User: Here is the target, the mRNA interferase YafQ from Chlamydiota: MLKPKNTKQFKKDLKKYEHNKLILKELYLVIAYLLNEQVLPNQYRDHALLGNWQGRRECHIKNDTLLIYKLLPEERAIRFERIGSHSEVLNM

Here is the starting binder, a nanobody: QLQLVESGGGLVQAGGSLRLSCTASGSTEVMGWFRQGPGKEREFVAVIELEDDWRYYVDSVKGRFTISRDNAKNTLYLQMNSLKSEDTAVYYCAAYPKSKKSKTYWGKGTRVTVSS

A model of the two together, with the target as the first chain:
């Protein structure tokens, strides 16, 4: 099991979804895969980010909702950094 | 070495309640519950990050199960209400120690059987 860590921004982002059962359901499924070090199913389109986000990974929770996270292999940890729409979390 | 001792499993009727306990032998940063049902892979149930009291639940138990901790006793709890036959599993306590040793520690598990 990877050790979960949350950024302050992730906690703030997540509060916007506290009443969205569908997004939270998919988020918990993705977190379970990631904590268990299991490969995410293809539907989540998990991949490494480049450029300004190098070292981070992105996956698609549902619709236009993205989870941004970073693996910390030396600590055997995972840091959840952002959740939100593409424009909100990537500023593109 | 961190040791985890679980208790509170047993046989219970559907709709009933159980409370699982897990006592840790040392300081921890993250603790949680996982379960493994018959013929299934081990799955996440609930986890608590202890510094910020951040709690995660799998959707299937949300509103029925509550993870909590007694810091004075260094004990993790899982209150399980409105139990269903699909909750039948061996429940495992898991923890990360506060030390920088990046190793997950697992308990031996406690069996929960929910009869209809």
């Amino acid at each position: 099991m990877l050790k979960p860590k949350n950024t302050k921004q992730f906690k703030k982002d997540l509060k916007k979804y506290e009443h969205n059962k569908l997004i939270l359901k998919e988020l918990y499924l993705v977190i379970a895969y990631l904590l268990n070090e299991q490969v995410l199913p293809n539907q989540y389109r998990d991949h490494a980010l480049l450029g300004n986000w190098q070292g981070r990974r992105e996956c698609h929770i549902k619709n236009d909702t993205l989870l941004i996270y970073k693996l910390l292999p030396e600590e055997r940890a995972i840091r959840f950094e952002r959740i939100g729409s593409h424009s909100e979390v990537l500023n593109m | 070495q961190l040791q985890l001792v679980e208790s509170g499993g047993g046989l219970v009727q559907a709709g009933g309640s159980l409370r699982l306990s897990c006592t840790a032998s040392g300081s921890t940063e993250v603790m949680g519950w996982f379960r493994q049902g018959p013929g299934k892979e081990r799955e996440f149930v609930a986890v608590i990050e202890l510094e910020d009291d951040w709690r995660y639940y799998v959707d299937s138990v949300k509103g029925r199960f509550t993870i909590s901790r007694d810091n004075a006793k260094n004990t993790l709890y899982l209150q399980m209400n409105s139990l269903k036959s699909e909750d039948t599993a061996v429940y495992y306590c898991a923890a990360y120690p506060k030390s920088k040793k990046s190793k997950t520690y697992w308990g031996k598990g406690t069996r929960v059987t929910v009869s209809s």

Where do they meet?

Advisor: The site includes the target's N-terminal stretch from Met1 to Asn6, a helical face bearing Tyr28, Ile31 and Leu35, and a patch around Arg76. Numbering runs sequentially along each chain, following no antibody scheme. All structures and binding effects here are computed, with nothing measured.

User: Binder Trp54 rests against target Asn6, Lys11 and Leu14. True or false: the Trp54→Gln mutant is predicted to bind less tightly than the starting design.

Advisor: True, it is predicted to bind less tightly. No reliable pose emerges. Glutamine may be a poor substitute for the ring's packing in this setting.

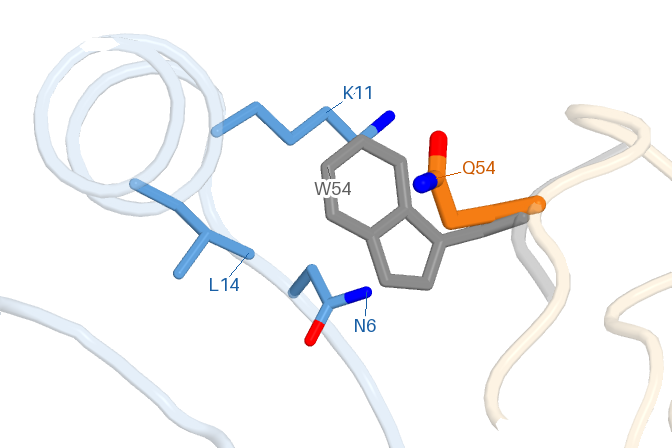
Trp54→Gln is overlaid on the earlier pose, with the old side chain gray, the new one orange, and target Asn6, Lys11 and Leu14 blue. Each close-up shows one of several predicted models, with close polar atoms joined by dashes; the text counts only contacts that most of the models share.

User: Binder Val30 touches target Lys3 and Pro4. Does Val30→Ile improve predicted binding?

Advisor: No, it is a predicted regression. The binder's placement becomes uncertain, perhaps because there is little room for an extra carbon.

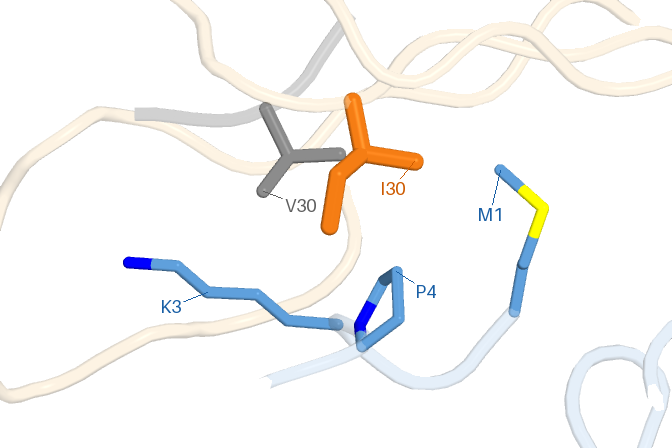
Val30→Ile is shown beside target Met1, Lys3 and Pro4.

User: Binder Tyr56 hydrogen-bonds to target Asn6 and lies against Tyr28 and Ile31. Is Tyr56→Gln expected to improve or spoil binding?

Advisor: It is expected to spoil it, and leaves no dependable pose. Glutamine can hydrogen-bond, but probably cannot cover the helix's nonpolar face as a ring does.

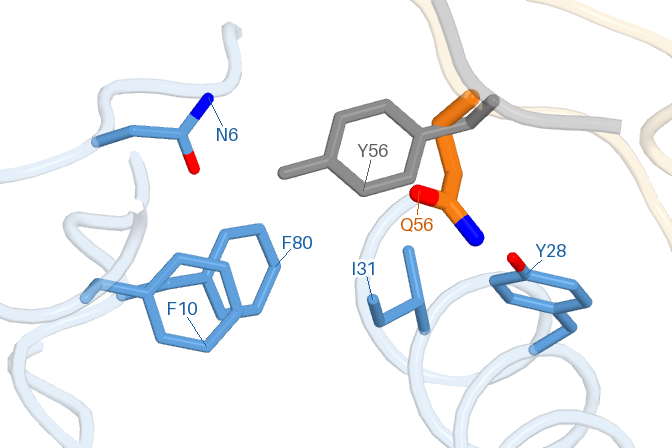
Tyr56→Gln is shown among target Asn6, Tyr28, Ile31 and Phe80.

User: Binder Glu49 grazes target Pro4, Asp52 forms a salt bridge with target Lys11, and Tyr96 hydrogen-bonds to the target backbone from Met1 to Lys3. True or false: Glu49→Asp/Asp52→Met/Tyr96→Phe weakens modelled binding.

Advisor: True, modelled binding is weaker. The pose is unresolved. Losing the charge at 52 or the hydroxyl at 96 could matter, but the edits cannot be judged separately.

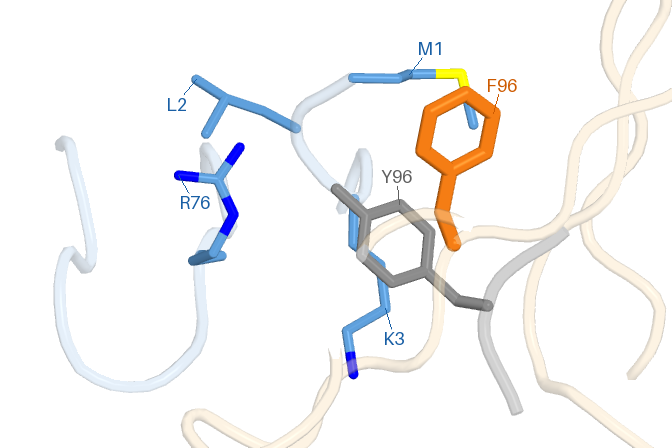
Tyr96→Phe is overlaid on the earlier pose near target Met1, Leu2, Lys3 and Arg76.

User: Does Asp52→Trp alone, replacing that partner of target Lys11, improve predicted binding?

Advisor: No, the prediction is a regression, with no trustworthy placement. Added bulk apparently does not make up for the lost charge pair.

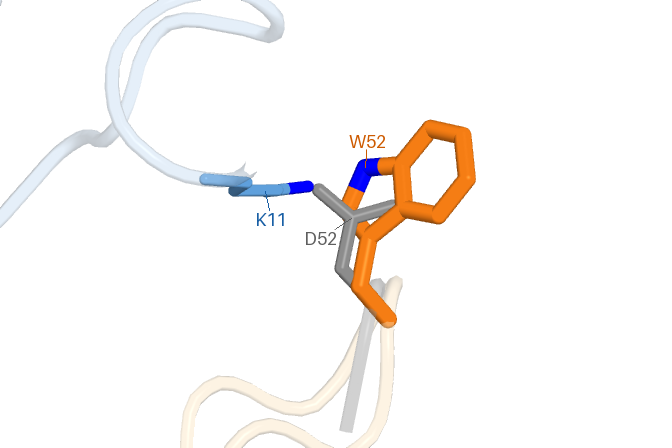
Asp52→Trp is overlaid on the earlier pose beside target Lys11.

User: Binder Glu29 pairs with target Lys3, Trp54 covers target Asn6, Lys11 and Leu14, and Ser102 contacts target Glu75 and Arg76. Should Glu29→Trp/Trp54→Tyr/Ser102→Leu help or harm binding?

Advisor: It is predicted to harm it. No clear pose remains, and with a salt bridge, ring packing and a polar contact all at stake, no single edit can be blamed.

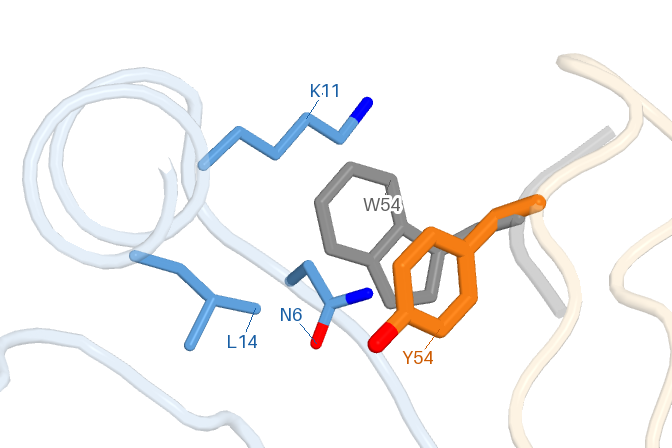
Trp54→Tyr is overlaid on the earlier pose near target Asn6, Lys11 and Leu14.

User: Binder Thr104 hydrogen-bonds to the backbone of target Met1. True or false: Thr104→Asp loosens predicted binding.

Advisor: False; it is predicted to bind far more tightly and becomes the current lead, on which the next edits build. Asp104 keeps the Met1 bond. Binder Phe34, Tyr56 and Val58 gain contacts with target Asn36, Phe80 and Ala32 respectively, while binder Tyr96 loses its bond to target Lys3. A carboxylate may suit the positive charges of the target's amino terminus and nearby Arg76.

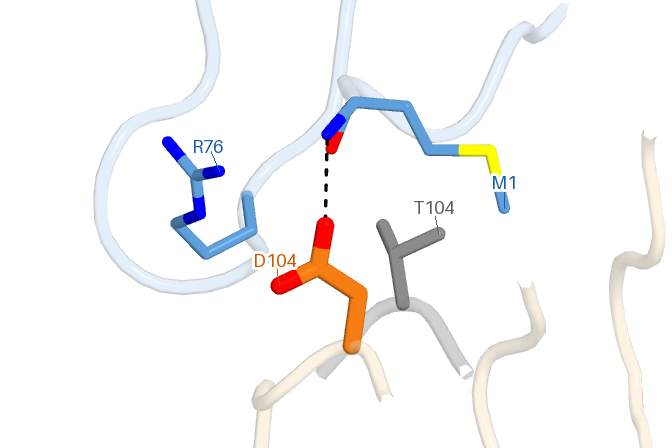
Thr104→Asp is shown with target Met1 and Arg76.

User: Binder Tyr96 now hydrogen-bonds to target Met1 and Arg76 and packs against both and Lys3. Is Tyr96→Arg an improvement on the current lead?

Advisor: No, a predicted regression. Arg96 bonds to the backbone of target Glu75 and Arg76 but leaves Met1, and contacts with target Leu35, Asn36 and Phe80 are lost elsewhere. Placing its positive charge near target Arg76 may also cost something.

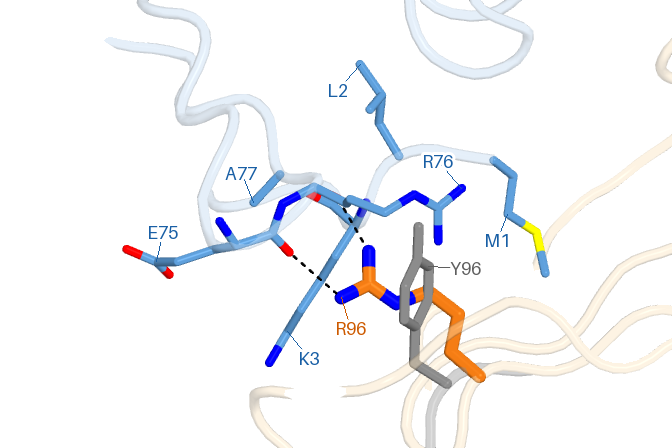
Tyr96→Arg is shown among target Met1, Lys3, Glu75 and Arg76.

User: Binder Asp52 still pairs with target Lys11. Does Asp52→Ser tend to improve or spoil binding?

Advisor: It spoils predicted binding badly, leaving the pose unsettled. Small and large neutral replacements both lose, suggesting that the charge matters in this arrangement.

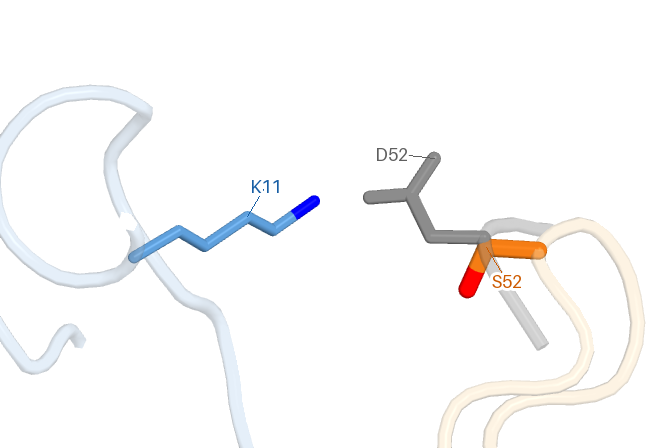
Asp52→Ser is overlaid on the earlier pose beside target Lys11.

User: True or false: Tyr96→Gln, replacing the ring against target Met1, Lys3 and Arg76, weakens computed binding.

Advisor: True, computed binding is much weaker. Gln96 keeps only the backbone bond to target Met1, and contacts with target Ala32, Asn36 and Phe80 are lost elsewhere. The ring's packing probably adds something that bond alone cannot.

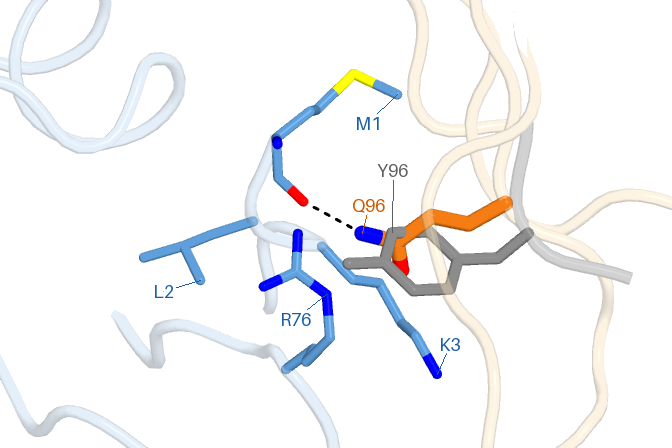
Tyr96→Gln is shown with target Met1, Leu2, Lys3 and Arg76.

User: Binder Asp104 holds the backbone of target Met1. Does Asp104→Trp represent an improvement?

Advisor: No, a large predicted regression, without a credible pose. This spot seems to prefer a small polar group, especially an acid, to a bulky ring.

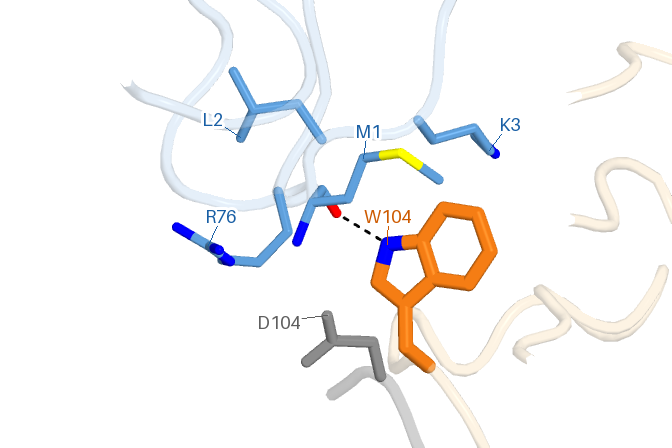
Asp104→Trp is shown near target Met1, Leu2, Lys3 and Arg76.

User: Binder Ser102 hydrogen-bonds to the backbone of target Glu74 and Glu75 and touches Arg76. Is Ser102→Asp likely to improve or spoil binding?

Advisor: It is predicted to spoil it severely. Asp102 loses those bonds and only brushes target Glu74 and Arg76, possibly repelled by the two glutamates.

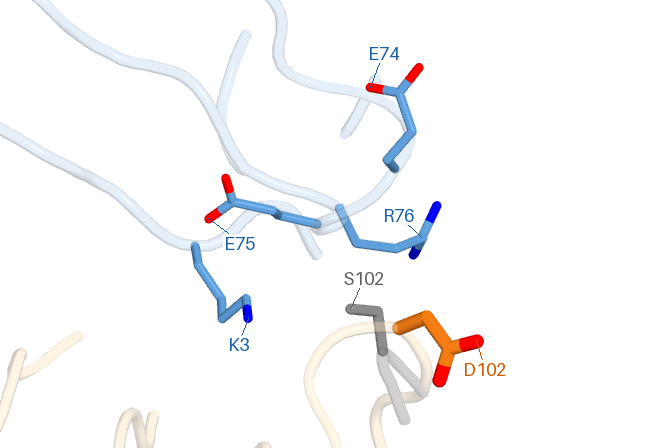
Ser102→Asp is shown with target Lys3, Glu74, Glu75 and Arg76.

User: Binder Pro97 has no lasting contact with the target. True or false: the Pro97→Asp mutant is predicted to bind less tightly.

Advisor: True, far less tightly by prediction, and its position is unclear. Direct contacts do not explain this; proline may shape the loop carrying binder residues 96 to 104.

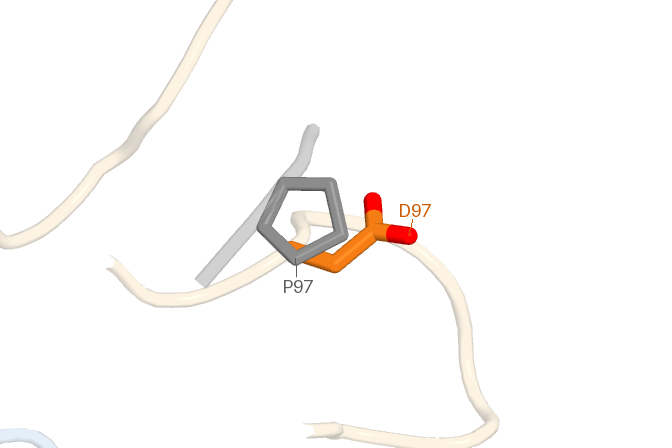
Pro97→Asp is shown with no target residue close enough to draw.

User: Binder Ala94 sits against target Met1. Does Ala94→Arg improve modelled binding?

Advisor: No, modelled binding falls sharply, with no convincing pose. A long, positive side chain probably crowds the target's amino terminus.

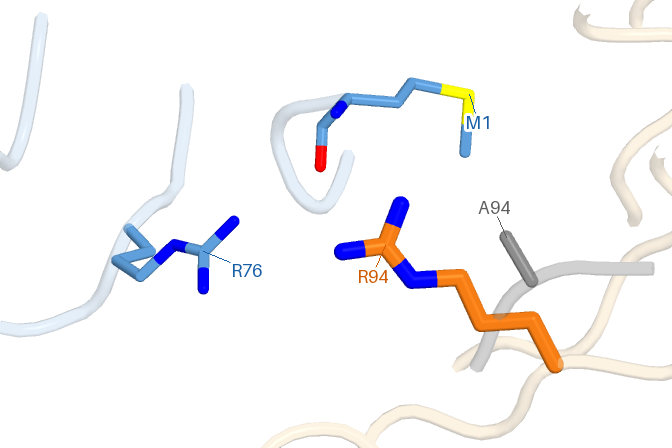
Ala94→Arg is shown with target Met1 and Arg76.

User: Binder Trp54 still covers target Asn6, Lys11 and Leu14. Does Trp54→Asn help or harm?

Advisor: It greatly harms predicted binding. The binder cannot be placed reliably; as with glutamine, the amide may give up packing without offering anything in return.

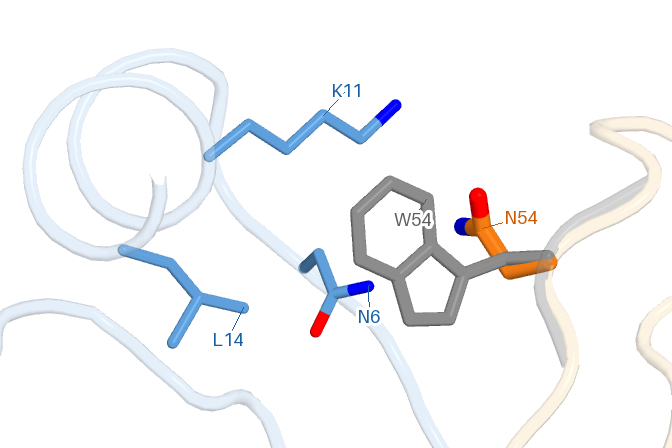
Trp54→Asn is overlaid on the earlier pose near target Asn6, Lys11 and Leu14.

User: True or false: Trp54→Tyr alone, at that same patch, weakens predicted binding.

Advisor: True, predicted binding weakens. Tyr54 touches only target Leu14. The smaller ring seems to preserve part of the packing, which may be why it costs less than asparagine.

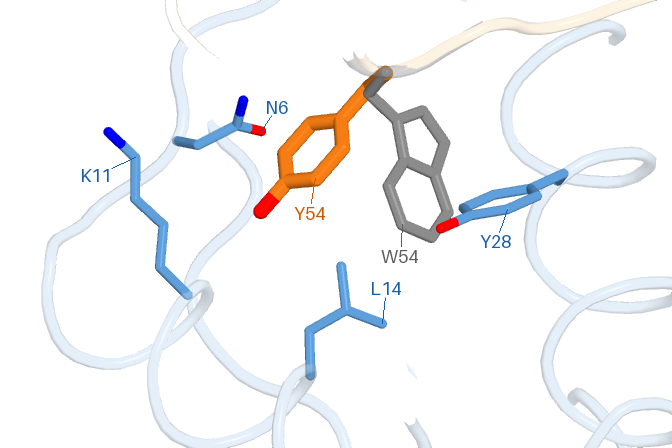
Trp54→Tyr is shown with the old binder overlaid on the new pose, near target Asn6, Lys11, Leu14 and Tyr28.

User: Binder Glu49 hardly reaches target Pro4. Is Glu49→Asn an improvement?

Advisor: Yes, a predicted improvement, and it joins Asp104 in the current lead. Asn49 hydrogen-bonds to the backbone of target Pro4, plausibly because its amide can donate to a carbonyl, which a carboxylate cannot.

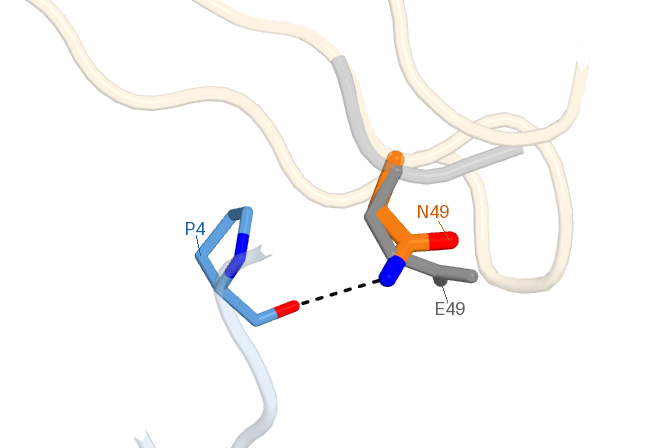
Glu49→Asn is shown beside target Pro4.

User: Binder Glu51 has no consistent contact, Trp54 now touches target Asn6 and Lys11, and Tyr96 engages target Met1, Lys3 and Arg76. Does Glu51→Asp/Trp54→Thr/Tyr96→Arg tend to improve or spoil binding?

Advisor: It improves predicted binding, and all three edits enter the current lead. Asp51 forms a salt bridge with target Lys3, Thr54 meets target Pro4, and Arg96 bonds to the backbone of target Met1 and Arg76 despite the like charge. Binder Val30 and Asn49 gain packing along the target's N-terminal stretch, while binder Arg42 loses a bond to target Asn36 and Ser102 its packing on target Arg76.

A closer fit along that stretch may outweigh the losses. No edit earns the credit alone, and Tyr96→Arg by itself is unfavorable in the earlier background.

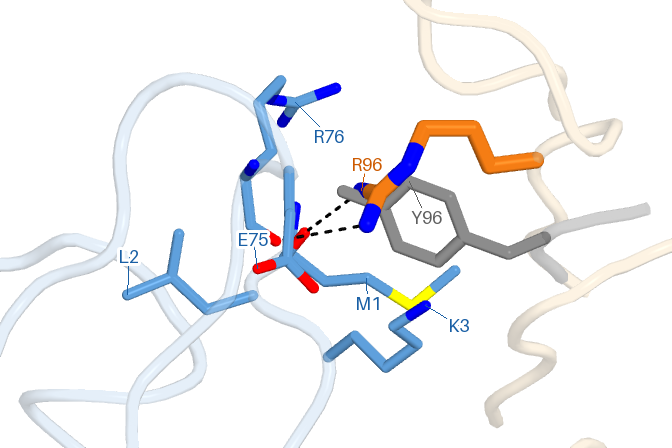
Tyr96→Arg is shown with target Met1, Lys3, Glu75 and Arg76.

User: Binder Arg96 has those backbone bonds but lies near the charge of target Arg76. True or false: Arg96→Gln is predicted to bind less tightly than the current lead.

Advisor: True, predicted binding is looser. Gln96 keeps the bond to target Met1 and touches Arg76 without bonding to it, while binder Glu29 loses packing on target Lys3. Those contacts may be worth more than relief from repulsion.

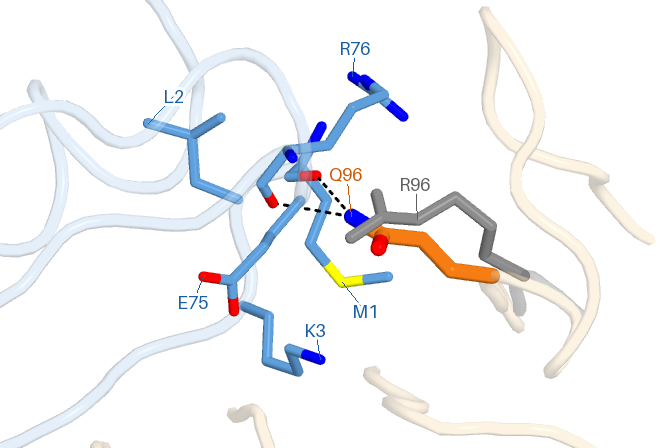
Arg96→Gln is shown with target Met1, Lys3, Glu75 and Arg76.

User: Which design is best overall?

Advisor: The Glu49→Asn/Glu51→Asp/Trp54→Thr/Tyr96→Arg/Thr104→Asp mutant has a confidently modelled interface and is predicted to bind far better than the start.

Its sequence is: QLQLVESGGGLVQAGGSLRLSCTASGSTEVMGWFRQGPGKEREFVAVINLDDDTRYYVDSVKGRFTISRDNAKNTLYLQMNSLKSEDTAVYYCAARPKSKKSKDYWGKGTRVTVSS

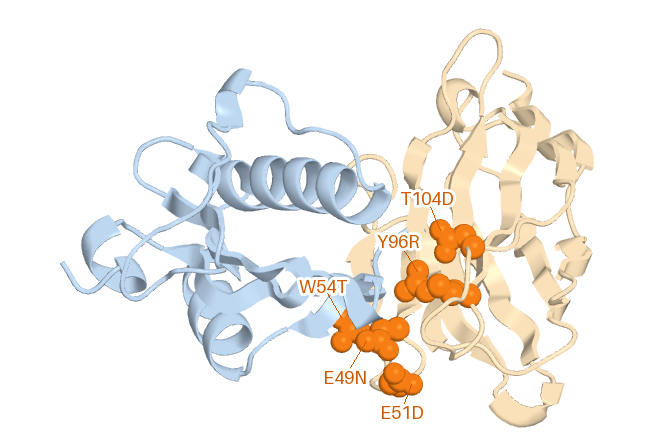
The whole final complex shows the target in pale blue and the binder in pale orange, with side chains that differ from the start as orange spheres.

User: What does this target want from a binder?

Advisor: The predictions favor a close hold on the target's N-terminal stretch. The best-supported choices are aspartate at binder 104, which bonds to target Met1 and in the final complex pairs with Arg76, and asparagine at binder 49 for the backbone of target Pro4. They also favor keeping binder Val30 and Ala94 compact, retaining Pro97, and leaving Tyr56 against target Asn6, Tyr28 and Ile31. Binder Phe34 and Phe44 add packing, though no mutant tests them.

Other preferences depend on context. Among single edits, the binder does best with tryptophan at 54 and tyrosine at 96, yet Thr54 and Arg96 together with Asp51 are predicted to do better. The predictions argue against glutamine at binder 54, 56 or 96, asparagine at 54, and bulk at 94 or 104. They also disfavor neutralizing binder Asp52 or putting an acid at 102, although neither position keeps a steady contact in the final complex.